# Nanobody substitutions against an acylphosphatase-like domain

The target is an acylphosphatase-like domain-containing protein from Rhodobacterales, and the sequence used here may represent just one domain of it. The binding site spans several β-strands and the loop region near the C-terminus.

Target sequence: MQMAASEATEHFRITGDVGAAGFAAWITRHARKLGLRGAVLAQDAGQIDVIASGPPDLLDALSLGCSLGPQEVWVEKIERTPATALRVNDFSSMPA

The binder is a nanobody (VHH) of 112 residues, numbered sequentially along the chain and not by an antibody scheme.

Starting nanobody: EVQLVESGGGLVQAGGSLRLSCVASGIDVSINILAWYRQPPGNERDWVATIYDTIPSYADSVKGRFTVSRDNAKNTLYLQMNSLEPEDTATYYCWDFDSKIWGQGTLVTVSS

Backbone model:
Amino acid sequence: MQMAASEATEHFRITGDVGAAGFAAWITRHARKLGLRGAVLAQDAGQIDVIASGPPDLLDALSLGCSLGPQEVWVEKIERTPATALRVNDFSSMPA
Amino acid sequence: EVQLVESGGGLVQAGGSLRLSCVASGIDVSINILAWYRQPPGNERDWVATIYDTIPSYADSVKGRFTVSRDNAKNTLYLQMNSLEPEDTATYYCWDFDSKIWGQGTLVTVSS
């Protein structure tokens, strides 16, 4: 049972060898399984930017999941900072 | 209904500058997650820049040369493009993450 006051929004700056084409979709699938809202905003070879909203414990779970990642990537660091609440109802990725 | 209309494209010499505009209706530019993409002739669309709240992100190929911004009073997203190179030649599109709507595009041609 969750109340609106227990939600947080964070920006994740994920750095490392993270440019594998499937990683953004992988993050999106895992965020959706957790019931989080947000988006993968950007992806280059060395970084991915994610905005995620939901309960802090589930944001922690997403961060842990991203740090383990699929075999094609190597996550070196995830920086988490507070961000503005999202107005979306789902979790999206960049257009294919 | 969401609508995005790009403008400001044209022919410019290498080293020059251009500012693109994306006028939005049906969404609030100050709140939504918006991005610029570009499609070089004969190629797929490439991500250029995204703005969320006050946080911009840029593709490596444009960092330091392009700046994304917005004017909330005009409900408009901008892309300031400096130090243009022939490789920046493309049709530039804006994209809204929530509605998943593209604009019609504006052509930028950079001549050497």

On the target, the strand portion of the site comprises His11, Arg13, Ala39 through Asp44, Gln47, Asp49 and Ile51. The loop portion lies between Ala83 and Pro95.

All structures and binding outcomes below come from computational prediction, not from experiment. Each mutant is built on the running best and compared with it, beginning with the starting nanobody.

## D53M

Asp53, in the nanobody's CDR2, forms a hydrogen bond with target Thr84. With methionine in its place, predicted binding is much weaker, and the substitution is dropped.

The mutant has no reliably modelled binding position, so its contacts cannot be described. A long, nonpolar side chain may be a poor substitute for a short, polar one at this spot.

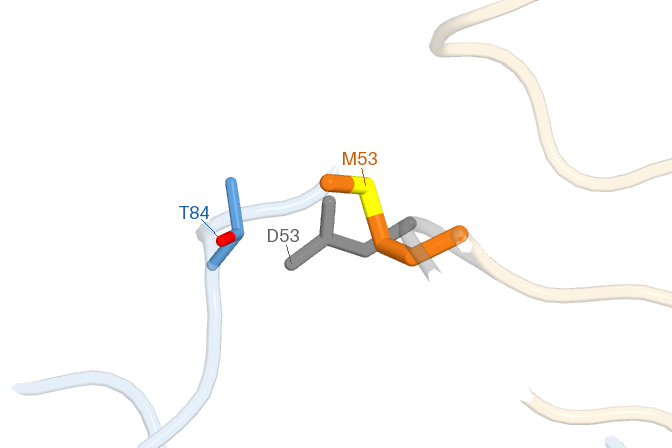
D53M beside target Thr84, with the old side chain in gray, the new one in orange and target residues in blue. These views use one predicted model apiece and draw its polar contacts as dashes; the text follows the consensus of the predictions, so the two can differ.

## F97L

In CDR3, the nanobody's Phe97 rests against target Ala39 and Leu41. Changing it to leucine is predicted to be harmful, so phenylalanine stays.

The prediction does not settle on a bound arrangement. Leucine is still hydrophobic, but it is smaller and lacks a flat ring, so it probably covers this nonpolar patch less well.

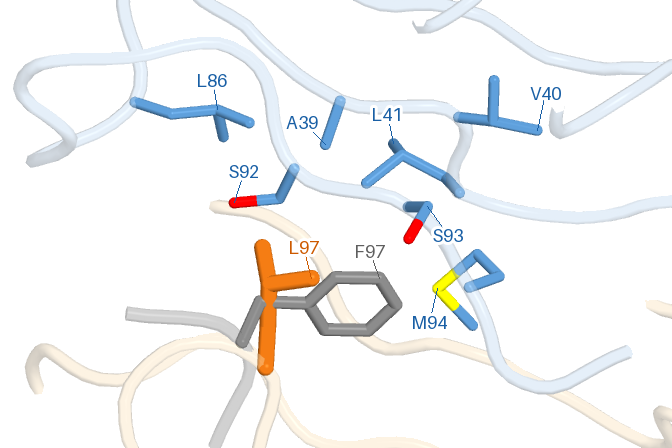
F97L with target Ala39, Leu41 and neighboring residues.

## T50M

Thr50, in the nanobody's CDR2, lies against target Leu41 and hydrogen-bonds to its backbone. Methionine here makes predicted binding far weaker and is not kept.

No dependable complex emerges. The likely cost is twofold: methionine has no hydroxyl to offer the target backbone, and it needs more room than threonine.

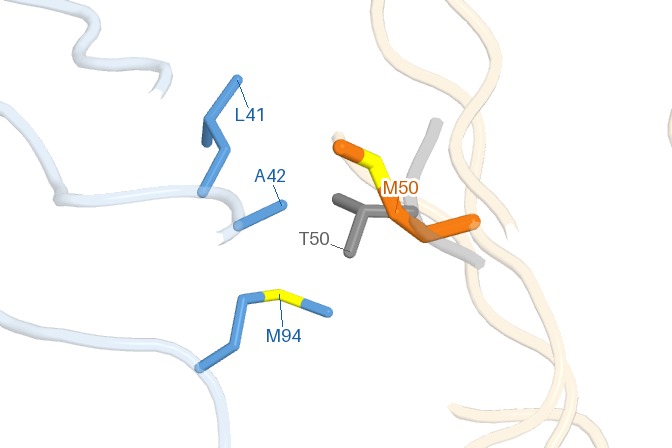
T50M with target Leu41, Ala42 and Met94.

## F97I

This mutant puts isoleucine in place of the nanobody's Phe97, the ring that contacts target Ala39 and Leu41. Predicted binding is weaker, and the starting design remains the running best.

As with leucine, the placement of the nanobody is uncertain. Two differently branched aliphatic residues falling short suggests that the patch needs the size or shape of the ring as well as its hydrophobicity.

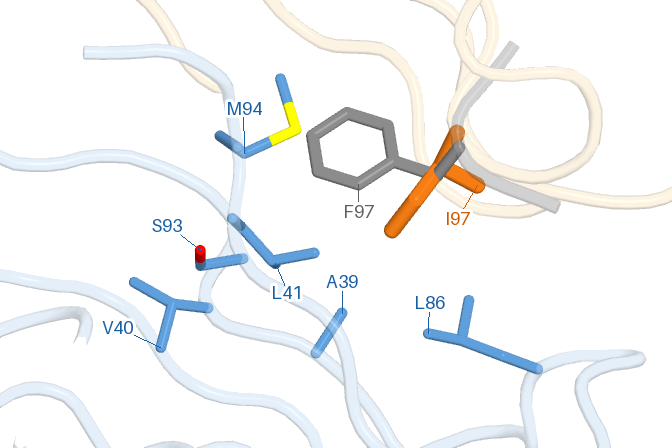
F97I with target Ala39, Leu41 and neighboring residues.

## K100R

The nanobody's Lys100, in CDR3, donates a hydrogen bond to target Ser92. Arginine at this position is predicted to be helpful, and the mutant becomes the running best.

Arg100 forms a salt bridge with target Asp90. Its guanidinium group keeps the positive charge while offering more hydrogen-bond donors, which plausibly suits this polar loop.

Other contacts shift too. Nanobody Asn32 gains a hydrogen bond to target Arg87, while nanobody Asp98 leaves target Val88. Nanobody Tyr52 trades its contacts with target Ile51 and the Thr84 backbone for packing and a hydrogen bond at His11. The salt bridge may therefore be only part of the explanation.

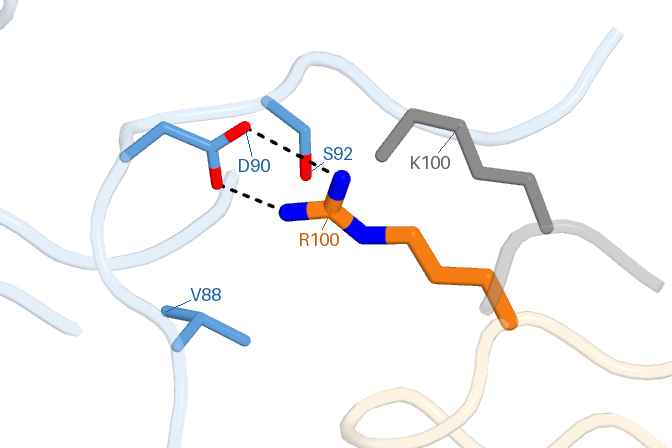
K100R with target Val88, Asp90 and Ser92.

## F97L alongside Arg100

With Arg100 in place, the nanobody's Phe97 touches target Ala39, Leu41 and Leu86. Leucine at position 97 is predicted to be very harmful in this background and is discarded.

The mutant lacks a trustworthy docked structure. The ring now spans three nonpolar target residues, so a smaller side chain may have more to lose than before.

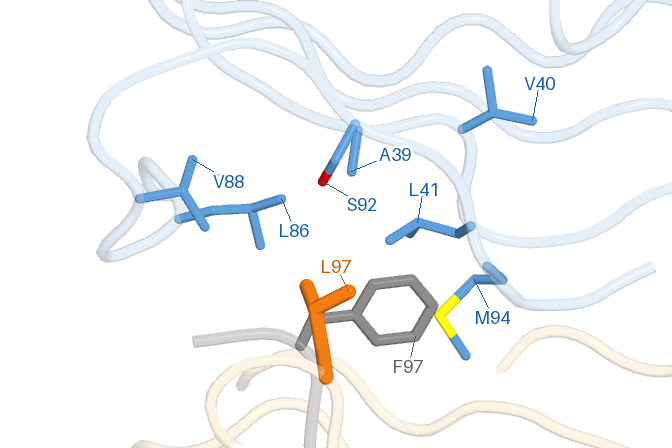
F97L with target Ala39, Leu41, Leu86 and nearby residues.

## R100I

Here isoleucine replaces the nanobody's Arg100, the salt-bridge partner of target Asp90. Predicted binding weakens, and arginine is retained.

Ile100 only grazes target Ser92. Nanobody Tyr52 regains target Ile51 but loses its hydrogen bond to His11, and nanobody Asp98 stops packing against target Arg87. A short hydrocarbon can supply neither charge nor hydrogen bonds, which is probably what this part of the loop calls for.

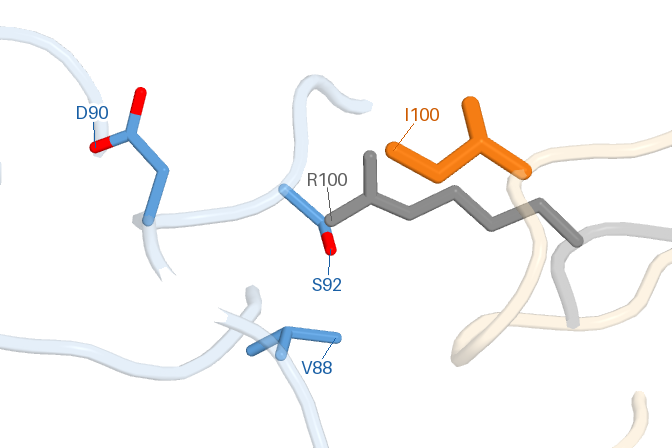
R100I with target Val88, Asp90 and Ser92.

## T50I

The nanobody's Thr50, hydrogen-bonded to the backbone of target Leu41, becomes isoleucine. The result is much weaker predicted binding, so threonine stays.

No binding mode is predicted with confidence. Isoleucine shares threonine's β-branch but has an ethyl group where the hydroxyl was. Together with T50M, this points to a need for the hydroxyl, a small side chain or both.

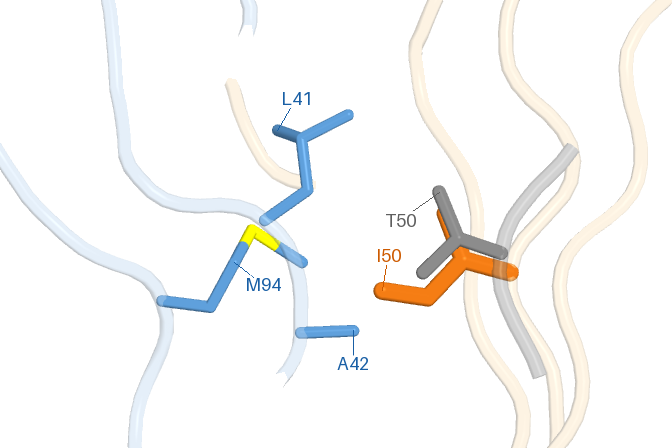
T50I with target Leu41, Ala42 and Met94.

## D53Y

In the running best, the nanobody's Asp53 has no consistent contact with the target. Tyrosine at this position is predicted to be very harmful and is not carried forward.

The bound structure is uncertain, and no lost contact accounts for the result. Since methionine also fares badly, the position may not accommodate large side chains, or aspartate may help shape CDR2.

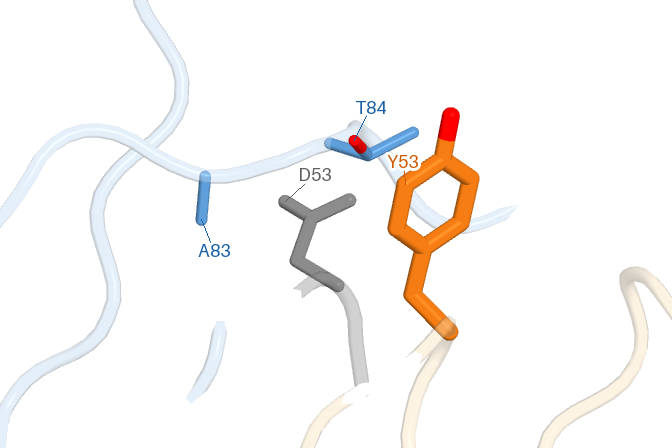
D53Y with target Ala83 and Thr84.

## D53Y, Y58E and F97L

Of these three nanobody positions, Asp53 and Tyr58 in CDR2 make no lasting target contact, while Phe97 lies against target Ala39, Leu41 and Leu86. Predicted binding is far weaker for the triple mutant, which is set aside.

It yields no credible complex. D53Y and F97L are each predicted to be very harmful alone in this background, so the result says little about Y58E.

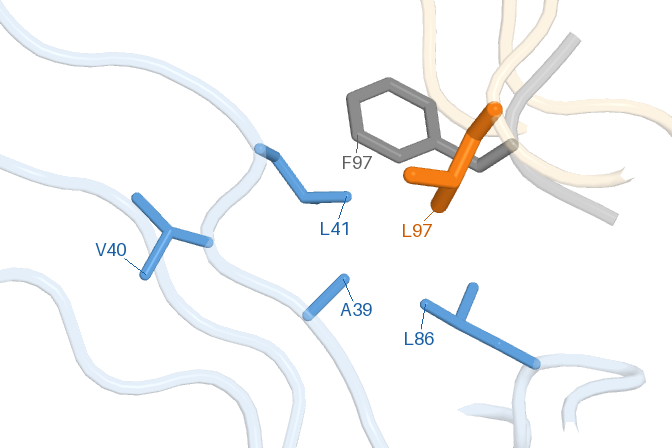
The F97L substitution with target Ala39, Val40, Leu41 and Leu86.

## D98N

Asp98, in the nanobody's CDR3, packs against target Arg87, forms a salt bridge with it and hydrogen-bonds to its backbone. With neutral asparagine here, predicted binding is stronger, and this mutant takes over as the running best.

Asn98 packs against target Leu86 instead, and the hydrogen bond from nanobody Asn32 to target Arg87 also disappears. These contacts do not readily explain the gain. One possibility is that an uncharged side chain sits more comfortably near the hydrophobic Leu86, while an exposed salt bridge contributes little.

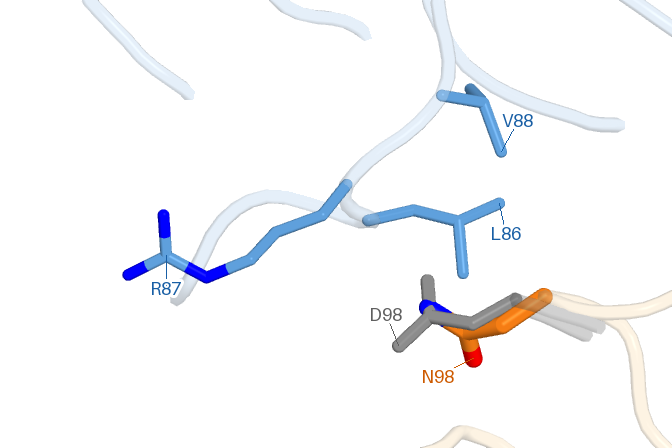
D98N with target Leu86, Arg87 and Val88.

## P56Y

Pro56 sits in the nanobody's CDR2 and has no regular partner on the target. Replacing it with tyrosine is predicted to be helpful, giving a new running best that also carries Asn98 and Arg100.

Tyr56 hydrogen-bonds to target Arg13 through its own backbone. Nanobody Tyr52 gains packing against target Thr84 and Leu86, plus a hydrogen bond to the Ala85 backbone. Three nanobody contacts are lost: Ile33 with target Ile51, the Tyr58 backbone with target Gln47, and Phe97 with target Leu86.

Proline restricts the backbone, so removing it may let CDR2 settle into a better fit. Nothing here shows that the tyrosine ring itself is needed.

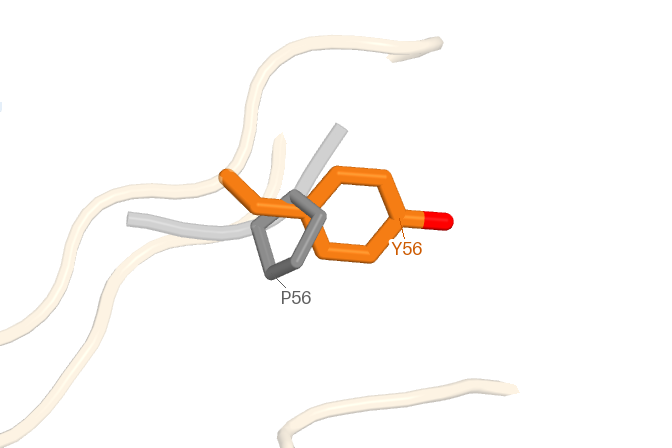
P56Y, with no target residue close enough to be drawn.

## S57W, Y58K and F97E

The nanobody's Ser57, in CDR2, hydrogen-bonds to target Arg13 and Asp49. Its Tyr58 brushes target Asp44, and its Phe97 now contacts target Ala39 and Met94. Substituting all three is predicted to be very harmful, and none of the changes is kept.

Trp57 lies against target Leu41, Ala42 and Asp49, Lys58 only skims Asp44, and Glu97 hydrogen-bonds to Ser92. The nanobody also loses the contacts of Asp53, Ile55 and Tyr56 with target Thr84, His11 and Arg13, respectively. Bulky tryptophan may displace CDR2, and glutamate is a poor match for a nonpolar patch, but their effects cannot be separated.

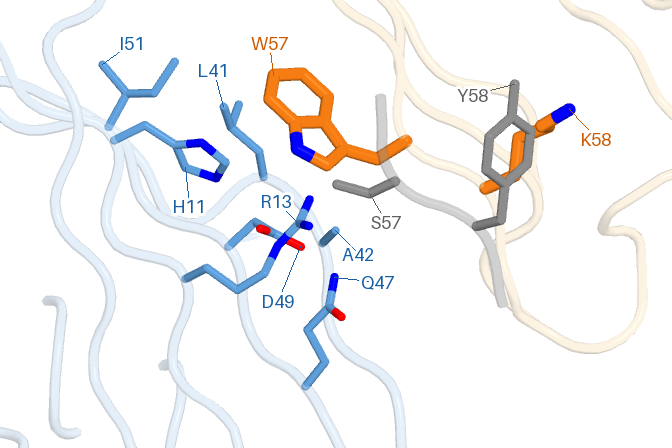
S57W and Y58K with target Arg13, Leu41, Ala42, Asp49 and nearby residues.

## S57A

Alanine removes the hydroxyl of the nanobody's Ser57, which hydrogen-bonds to target Arg13 and Asp49. The substitution is predicted to be harmless but brings no clear gain, so the running best is unchanged.

Ala57 makes only glancing contact with target Arg13, Ala42, Gln47 and Asp49. The serine's hydrogen bonds seem to add little, perhaps because water can satisfy the same charged groups.

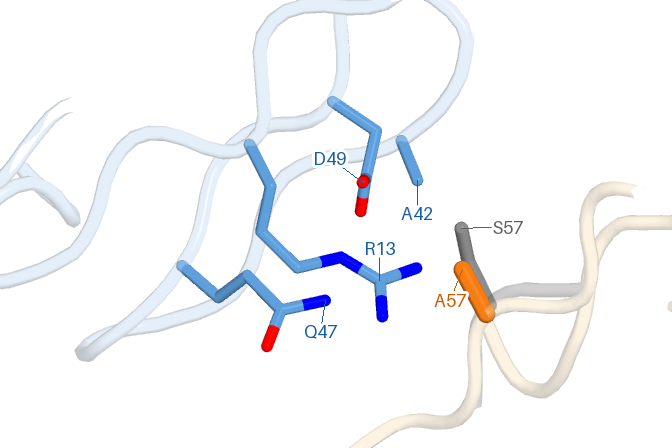
S57A with target Arg13, Ala42, Gln47 and Asp49.

## L34M, S57A and N98S

The nanobody's Leu34, in CDR1, makes no persistent target contact. Its Ser57 bonds to target Arg13 and Asp49, and its Asn98 now just reaches target Arg87. Predicted binding is stronger with the three substitutions together, and all pass into the running best.

Neither Met34 nor Ser98 holds a contact with the target, and Ala57 lightly touches the same four residues as before. The contacts leave the gain unexplained. S57A alone is neutral, which suggests a role for L34M, N98S or the combination, possibly through the way the loops are supported.

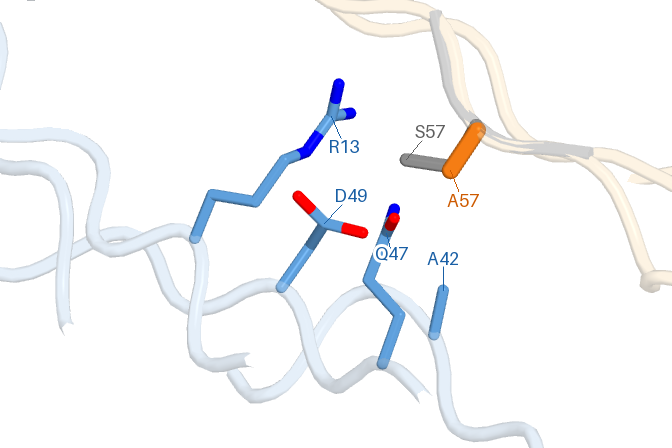
The S57A substitution with target Arg13, Ala42, Gln47 and Asp49.

## I55Q, Y58N and F97R

In the nanobody's CDR2, Ile55 rests on target His11 and Tyr58 makes slight contact with target Asp44. Its Phe97 sits against target Leu41 and Met94. This set of polar replacements leaves predicted binding much weaker and is rejected.

The modelling finds no convincing bound structure. Arginine on the nonpolar patch is a plausible cause, given the other results at position 97, but the two CDR2 substitutions could contribute as well.

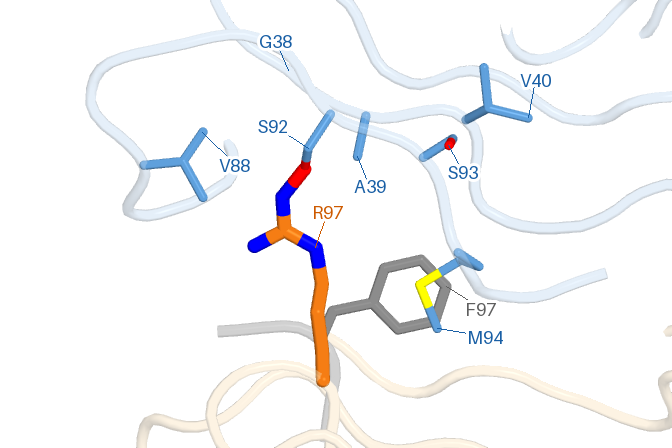
The F97R substitution with target Ala39, Val40, Met94 and surrounding residues.

## I33Y, Y52F and R100K

Ile33, in the nanobody's CDR1, contacts target Leu41 and Leu86. Its Tyr52 packs against target Ile51, Thr84 and Leu86 and hydrogen-bonds to the backbone of Thr84, Ala85 and Leu86. Its Arg100 now bonds to the backbone of target Ser93. Changing the three together leaves predicted binding about the same, and the running best stands.

Tyr33 keeps both leucine contacts and adds hydrogen bonds to the backbone of target Val40 and Leu41. Phe52 keeps its packing and adds Leu41 but loses the hydrogen bonds, while Lys100 hardly reaches target Ser92. Nanobody Trp47, Ile55 and Asp60 gain packing against target Met94, Leu41 and Asp44, respectively. Gains and losses may cancel, so no single substitution can be called harmless from this result.

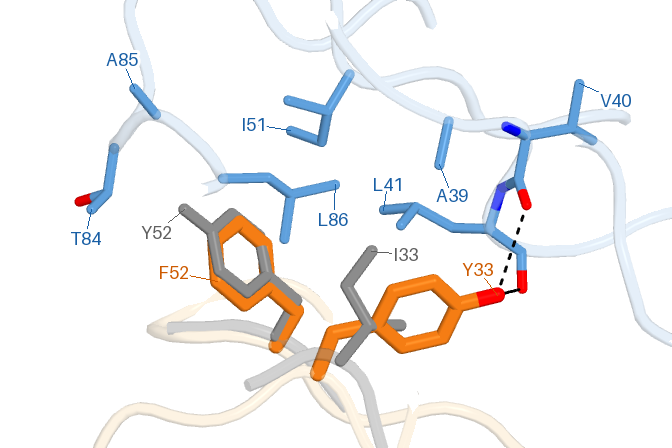
Y52F and I33Y with target Val40, Leu41, Ile51, Thr84, Ala85 and Leu86.

## A59M

Ala59, in the nanobody's CDR2, is in marginal contact with target Asp44. Methionine is predicted to be harmless here, with no real advantage, and is not adopted.

Met59 touches target Asp44 just as lightly. The extra length probably points away from the interface.

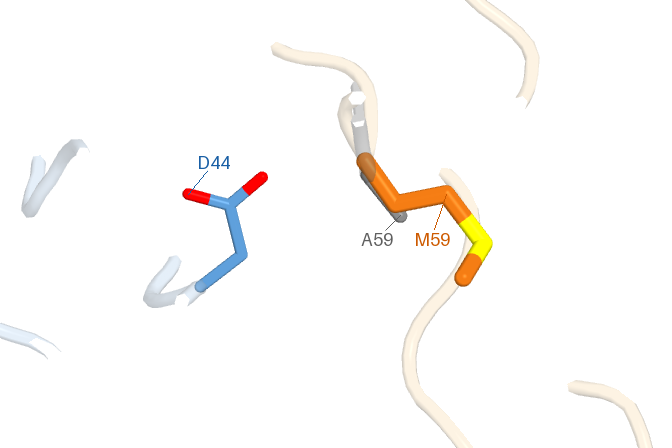
A59M with target Asp44.

## The overall best design

The best design is the one produced by L34M, S57A and N98S. Relative to the start, it carries L34M, P56Y, S57A, D98S and K100R. Its predicted binding is much stronger, and its interface is modelled with confidence.

Final nanobody: EVQLVESGGGLVQAGGSLRLSCVASGIDVSINIMAWYRQPPGNERDWVATIYDTIYAYADSVKGRFTVSRDNAKNTLYLQMNSLEPEDTATYYCWDFSSRIWGQGTLVTVSS

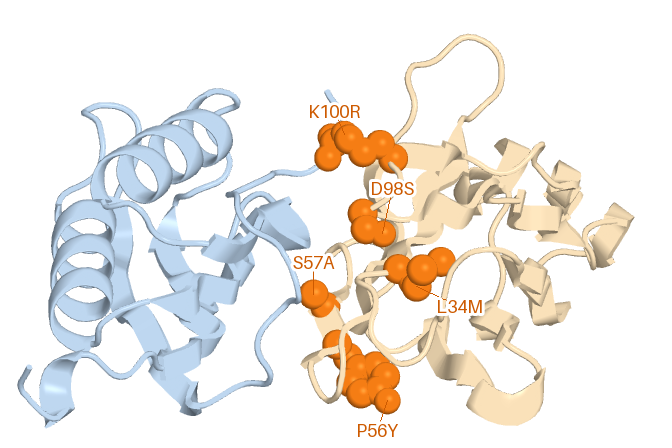
The whole final complex, with the target in pale blue, the nanobody in pale orange and the side chains that differ from the start as orange spheres.

## What the predictions favor for this target

The center of the modelled interface is a nonpolar surface formed by target Leu41, Ile51, Leu86 and Met94, covered by nanobody Ile33, Thr50, Tyr52 and Phe97. The predictions favor an aromatic ring at position 97 and a small hydroxyl-bearing residue at position 50, where it can bond to the target's Leu41 backbone. Tyr52 adds hydrogen bonds to the target backbone from Thr84 to Leu86, although its role is never tested alone.

Toward the edges, the predictions favor a short polar residue at nanobody position 53, by target Thr84, and arginine at position 100, which ends up bonded to the target's Ser93 backbone. They prefer tyrosine to proline at position 56, where the backbone meets target Arg13, and an uncharged residue at position 98. Serine and alanine both serve at position 57, and position 59 tolerates methionine.

Several other contacts complete the model without being tested singly. Nanobody Tyr37, Trp95 and Trp102 surround target Pro95, nanobody Trp47 lies along target Ala42 to Asp44, nanobody Ile55 covers target His11, and the nanobody's Asp60 backbone bonds to target Asp44.

On the nanobody, the predictions argue against larger nonpolar residues at position 50, bulky ones at 53, smaller aliphatic ones at 97 and isoleucine at 100. Charge at position 97 also looks unfavorable, though it appears only in combination with other substitutions.